A nanobody against a bacterial rubrerythrin domain, one substitution at a time

The starting design is a 113-residue nanobody that lies against the helices and a long loop of a bacterial rubrerythrin diiron-binding domain-containing protein.

Target: MKKKEKKNFTEAPEKLPVDVKALDALGIAIYNEQSAFDFYKNLSETIQNPSGQERFRFLSLEEKRHRALLEERYLKESGGQSFIFDPQKVKKIKLTISDQASAKEALHLALEAEREAYNSYMRAASQARDLQGKKMFESLASEEDKHYQILMSELQMIEGGFYWFSLDTSGFMED

Starting nanobody: DVQLVESGGGLVQPGGSLRLSCAASESISSIRPMAWYRQGPGEQRELVAVIRSNGRTLYADSVKGRFTISRDNAKNMVYLLMSNLRPEDTAVYYCNRFFSYPWGQGTQVTVSS

Modelled complex:
């Protein structure tokens, strides 16, 4: 993060009315981040390629961090009430990746999910009532865009098949 | 903002068929994957089928070959055609965007011998 911080922003008044729509949106985002965590964790556990396992584990931990940030924001927006997370409301997403075709479809689903997350955070940024919230949502959107690029890179490597030609170069460049 | 209303559930005998419908109150967008989930008695909600905006699909192993997900973006509809139903398919079925929360009310499917 570059340190170009100046106090150009006006702090939001602490006594603004509770924004019920913002709280509802935060709750939705918290569950969506948990679903993304579970999805990437499942992929990391079912893909046999060690590099792919590491990448999906990284993405899962990033979504876990996103959830924590959203819960922190919820506490602030609610005037001190922690978000009550109900594990029974979380989606159980378990995909069997049995061949290259199912792996490609799972990556396409992930790409679409990351694009939707990006758009949702950009909308939340545009609707934020304070500059700190706006900056937080823009940062989350930027991170979802980075996730999109990581996933696109993995999809291109699978679709290109170039790893097989790399085997002639070293014999162990099969990732 | 988008409300999803599931319908078409009911009581059927093993081997029977049902077609579930999911109506969106607004455009569900031609760019979003849509999914059906189900929750059996005492179980967590689990993914059944996904359809991407381009029509490509992915199914849970337990339903492959028996269920077909489809969508009609012009009508803001998603469908789940269920055939050769089994008692273990008994559940409340939910339509939703693939990662999205919250849930609708769902539609009950009961397969009873």
């Amino acid at each position: 993060m570059k340190k170009k911080e100046k106090k150009n922003f006006t702090e939001a008044p602490e006594k603004l009315p509770v924004d019920v729509k913002a709280l509802d949106a935060l709750g939705i985002a918290i569950y969506n981040e948990q679903s993304a965590f579970d999805f990437y964790k499942n992929l990391s556990e079912t893909i046999q390629n060690p590099s792919g396992q590491e990448r999906f584990r990284f993405l899962s931990l990033e979504e876990k961090r996103h959830r924590a940030l959203l819960e922190e924001r919820y506490l602030k927006e609610s005037g001190g009430q922690s978000f009550i997370f109900d594990p029974q409301k979380v989606k159980k997403i378990k995909l069997t990746i049995s061949d290259q075709a199912s792996a490609k479809e799972a990556l396409h689903l992930a790409l679409e999910a990351e694009r939707e997350a990006y758009n949702s955070y950009m909308r939340a940024a545009s609707q934020a009532r304070d500059l700190q919230g706006k900056k937080m949502f823009e940062s989350l959107a930027s991170e979802e865009d980075k996730h999109y690029q990581i996933l696109m890179s993995e999809l291109q490597m699978i679709e290109g098949g170039f790893y097989w030609f790399s085997l002639d170069t070293s014999g162990f460049m099969e990732d | 903002d988008v409300q999803l209303v599931e319908s078409g559930g009911g009581l059927v005998q093993p081997g029977g068929s049902l077609r579930l419908s999911c109506a969106a109150s607004e455009s569900i967008s031609s760019i979003r994957p849509m999914a059906w989930y189900r929750q059996g008695p005492g179980e967590q909600r689990e993914l059944v089928a996904v359809i991407r905006s381009n029509g490509r699909t992915l199914y849970a192993d337990s339903v492959k070959g028996r269920f077909t997900i489809s969508r009609d973006n012009a009508k803001n509809m998603v469908y789940l055609l269920m055939s050769n139903l089994r008692p273990e398919d008994t559940a409340v079925y939910y339509c939703n965007r693939f990662f999205s929360y919250p849930w609708g009310q769902g539609t009950q499917v009961t397969v009873s011998s």

Residues are numbered sequentially along each chain, without an antibody numbering scheme. The nanobody's framework runs beside the target loop, with R45 and L47 forming backbone hydrogen bonds to target K92. CDR1 and CDR2 face the helix carrying target E105, L109, E112 and E116, while CDR3 reaches from that helix across to target I28, Y31 and N32.

Every structure here is computed, and every change in binding reflects how a prediction model rates the interface, with nothing measured. Each step makes one substitution in the parent, the best design so far.

The first step is F98H in CDR3, and predicted binding is greatly impaired. F98 rests against target I93 and L109, and its backbone hydrogen-bonds to target K91. With histidine, the model cannot place the nanobody reliably. A smaller, more polar ring is probably a poor partner for those hydrophobic side chains.

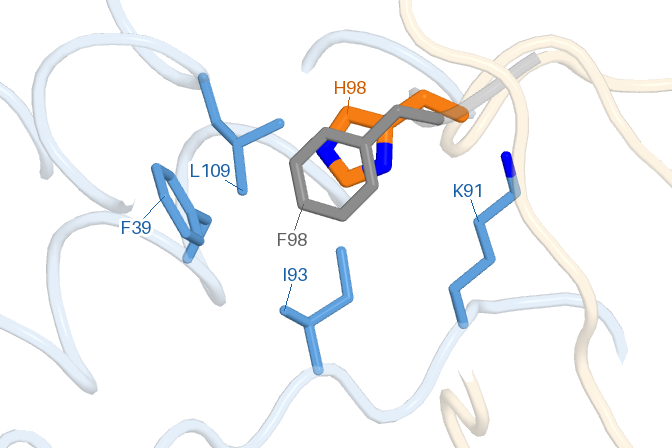
F98H, laid onto the parent's pose near target F39, K91, I93 and L109, with the old side chain gray, the new one orange and target residues blue. Here and below, any dashes link polar atoms that lie close in one sampled model; some don't hold up in repeat predictions, and the text doesn't count them.

For the R97N variant, also in CDR3, the computed strength of binding shrinks sharply. R97 forms a salt bridge with target E116 and a backbone hydrogen bond to target K91. Asparagine is short and neutral, so it cannot replace the charge pair, which may be why no dependable pose emerges.

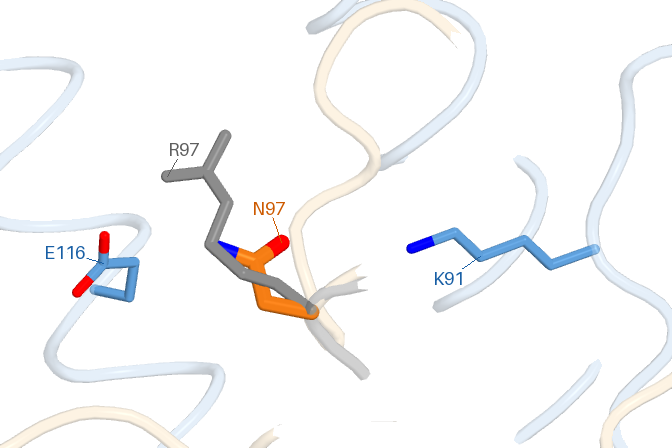
R97N with target K91 and E116.

S100E is predicted to be affinity-reducing. S100, in CDR3, touches the target only through a backbone hydrogen bond to K91, and the variant's placement is uncertain. Glutamate could make the same backbone bond, so its extra size or its charge near target E116 is a likelier cause.

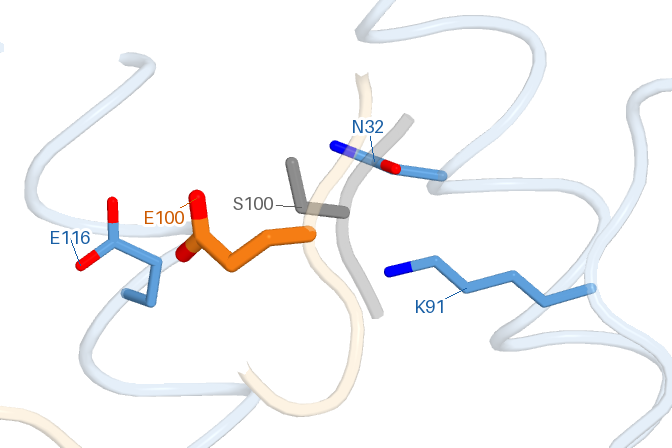
S100E with target N32, K91 and E116.

Under P102S, modelled binding is improved. P102, at the end of CDR3, touches target I28, whereas serine has no lasting contact. Elsewhere, framework Q44 gains a hydrogen bond to the backbone of target V90, and R97 loses its bond to target K91. F99 moves away from target A36 and F39 toward E112. Removing the rigid proline may let the loop settle differently. S102 is carried forward.

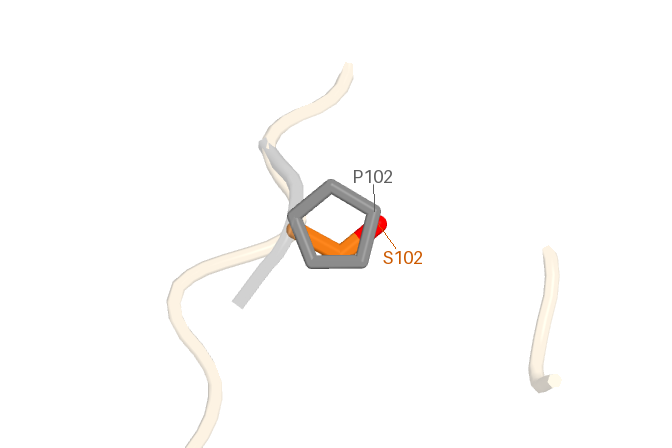
P102S, with the parent laid onto the variant's pose and no target residue near enough to draw.

With F99K, the expected strength of binding falls steeply. In this parent, CDR3's F99 lies against target E112, A113 and E116. Lysine might seem a natural partner for the glutamates, yet the model finds no convincing arrangement. The site appears to value a hydrophobic side chain over a complementary charge.

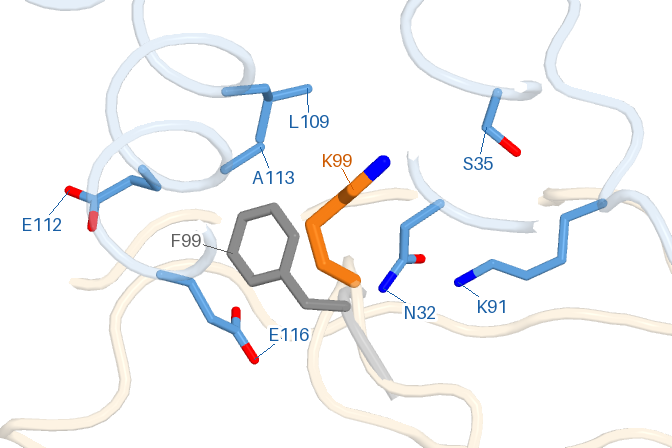
F99K with target N32, S35, K91, L109, E112, A113 and E116.

V50M, in CDR2, comes out as affinity-reducing in the prediction. Both valine and methionine touch target L109. However, P33 loses its own contact with L109, and R56 loses its salt bridge to target E105. Framework G42 gains a backbone hydrogen bond to target Q88, but the longer side chain seems to unsettle its neighbors at greater cost.

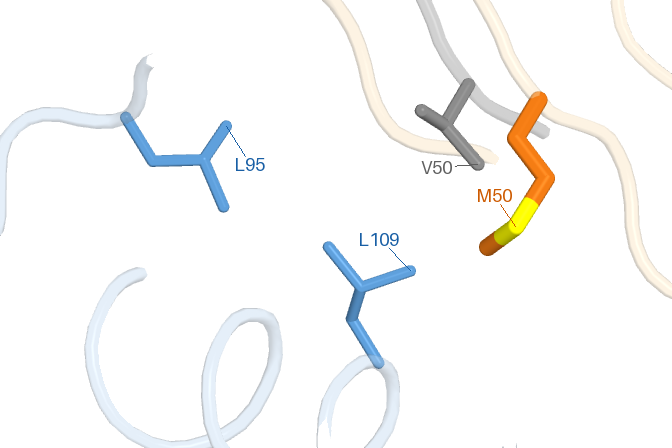
V50M with target L95 and L109.

Predicted binding under L58W is badly impaired. L58, in CDR2, sits where target L95 on the loop meets S102 and E105 on the helix. The tryptophan variant has no trustworthy pose, plausibly because its double ring is too bulky for that junction.

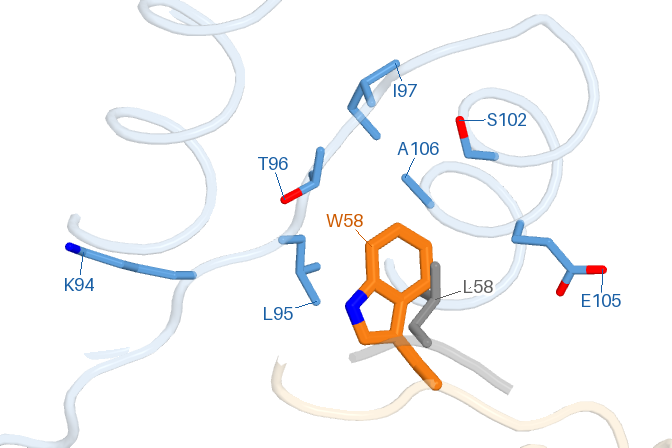
L58W with target K94, L95, T96, I97, S102, E105 and A106.

For Y101Q, the computed strength of binding persists at about the parent's level. Y101, in CDR3, touches target I28, Y31, N32 and K91, with hydrogen bonds to S35 and the backbones of Y31 and K91. Glutamine keeps only the I28 contact and a hydrogen bond to N32. The tyrosine's wider reach apparently adds little, but with no gain the parent keeps Y101.

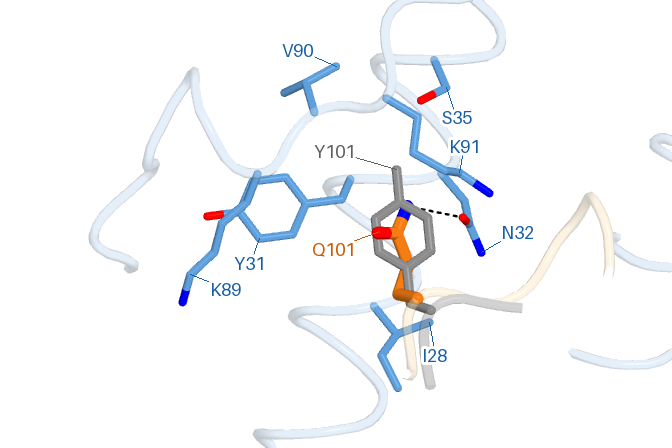
Y101Q with target I28, Y31, N32, S35, K89, V90 and K91.

F99L is classed as affinity-enhancing by the model. Where phenylalanine lies against target E112, A113 and E116, leucine turns toward S35 and F39. F98 also picks up target F39 while giving up I93 and its bond to K91, and R52 gains contact with target L109. Leucine keeps the hydrophobic character that lysine lacks, and its smaller shape may fit more easily between the helices. L99 joins S102 in the parent.

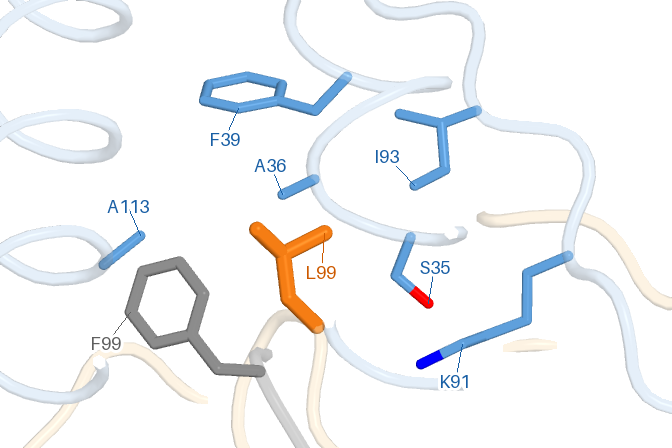
F99L, with the parent laid onto the variant's pose, among target S35, A36, F39, K91, I93 and A113.

Under P33T, in CDR1, predicted binding is greatly improved. Proline simply rests against target L109 and E112, while threonine hydrogen-bonds to E112. Its neighbor R32 trades a salt bridge with target E116 for contact with E112. Farther away, framework D61 gains hydrogen bonds to the backbone of target K94 and T96. A small hydroxyl-bearing residue suits a glutamate partner, and the closer hold on the loop may contribute too. T33 is carried forward.

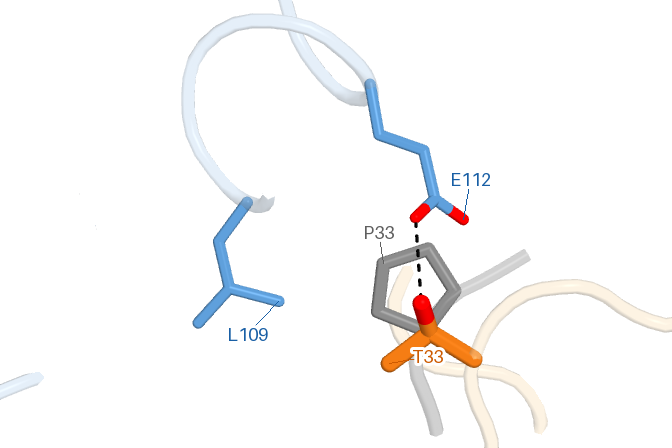
P33T with target L109 and E112.

For the S100W variant, the modelled strength of binding shrinks. Tryptophan keeps the backbone bond to target K91 and adds contacts with I28 and N32. R52 even gains a salt bridge to target E112. But D61 loses its new bonds to the target loop, and F98 loses its bond to K91, which had returned in this parent. Together with S100E, this suggests that position 100 does best when small.

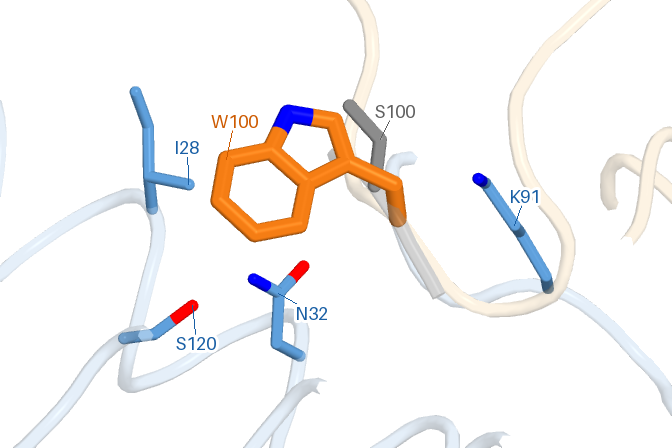
S100W, with the parent laid onto the variant's pose, near target I28, N32, K91 and S120.

T33L is predicted to be strongly affinity-reducing. Leucine touches target L109 and E112, as proline did, but cannot make threonine's hydrogen bond. L47 also loses target L95, and L58 shifts from target S102 and A106 toward L109. Both nonpolar residues fare much worse than threonine here, which points to the bond with E112 as the useful feature.

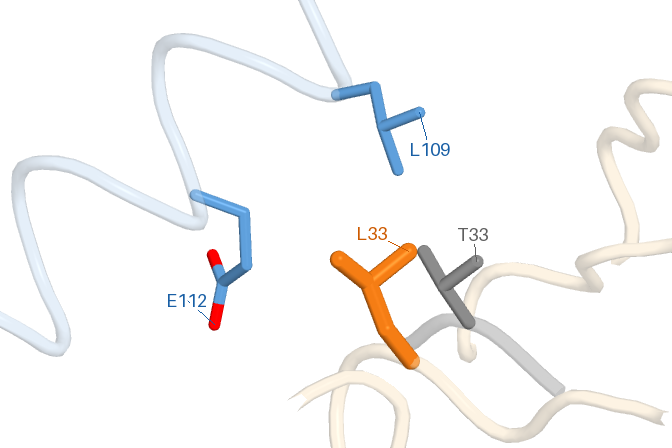
T33L with target L109 and E112.

Computed binding under L58N is severely impaired. L58 now nestles among target L95, S102, E105 and A106, and with asparagine the model cannot settle on a pose. Since both a bulky aromatic and a small polar residue do poorly, the site seems to need leucine's combination of moderate size and hydrophobicity.

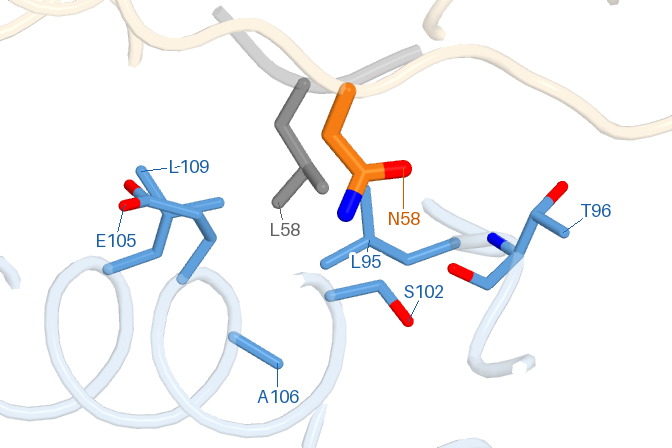
L58N with target L95, T96, S102, E105, A106 and L109.

With F98M, the expected strength of binding drops a long way. Methionine keeps the contact with target L109 and extends to E112 and A113, but the backbone bond to K91 disappears. R52 switches its salt bridge from target E105 to E112, and L47 loses target L95. Given the histidine result, phenylalanine may matter for being both rigid and nonpolar, since each replacement offers only one of those qualities.

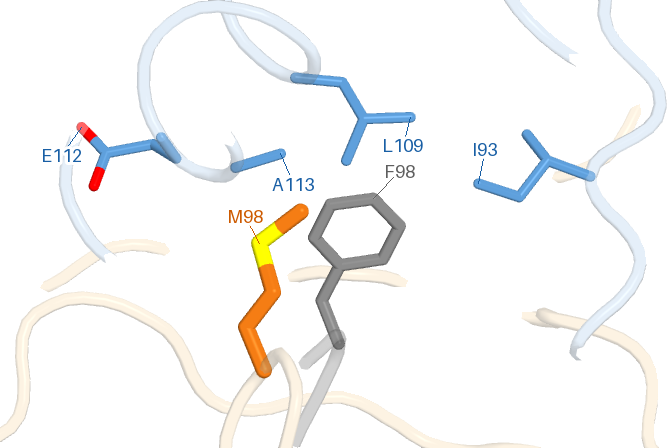
F98M with target I93, L109, E112 and A113.

L99K ranks as strongly affinity-reducing in the model. In the current parent, L99 lies against target E112, A113 and E116, so its contacts have shifted since it was introduced. Lysine still touches A113 and E116 but forms no salt bridge. As with F99K, the likely cost is placing a charge where a hydrophobic side chain fits.

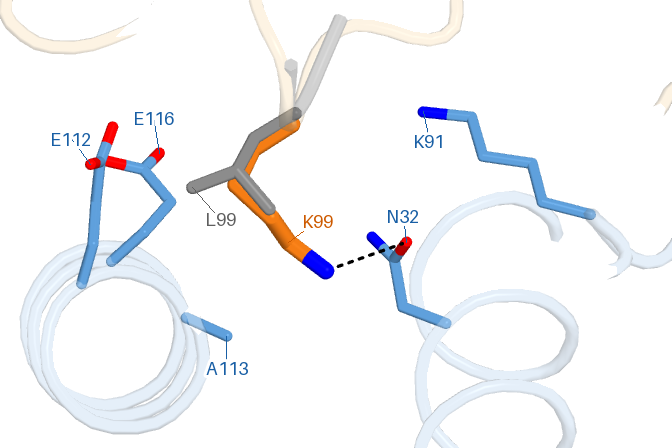
L99K with target N32, K91, E112, A113 and E116.

The best design overall carries P33T, F99L and P102S. Its predicted binding is far better than the starting design's, and the model is confident in its interface.

Final nanobody: DVQLVESGGGLVQPGGSLRLSCAASESISSIRTMAWYRQGPGEQRELVAVIRSNGRTLYADSVKGRFTISRDNAKNMVYLLMSNLRPEDTAVYYCNRFLSYSWGQGTQVTVSS

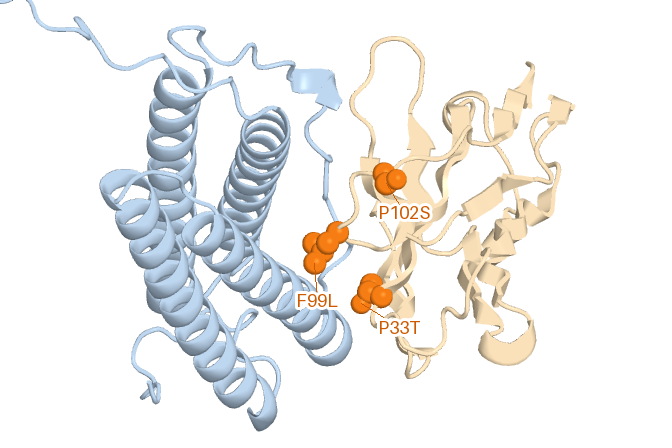
The final complex, with the target pale blue, the nanobody pale orange and the side chains that differ from the start as orange spheres.

The predictions favor a binder that holds the target's loop and its neighboring helix together. Along the loop, much of the grip comes from backbone hydrogen bonds: nanobody R45 and L47 to target K92, Y59 and D61 to the K94–T96 stretch, and F98 and S100 to K91. On the helix, R52 and R56 pair with target E105, and a small hydrogen-bond donor, threonine at nanobody position 33, meets target E112.

The hydrophobic positions are particular about shape. The model prefers valine at 50 and phenylalanine at 98 against target L109, leucine at 58 beside target L95 and A106, and leucine at 99 near target A113. Serine is favored at 100 and does better than proline at 102, while 101 accepts tyrosine or glutamine. Arginine at 97 is worth keeping, although it has no steady target contact in the final model.

The predictions argue against extra bulk at 50, 58 and 100, polar or charged replacements at 58, 98 and 99, and nonpolar residues at 33. Nearby glutamates do not make lysine welcome at 99, and new contacts at 98 or 100 bring no predicted benefit when existing bonds to the target loop are lost along the way.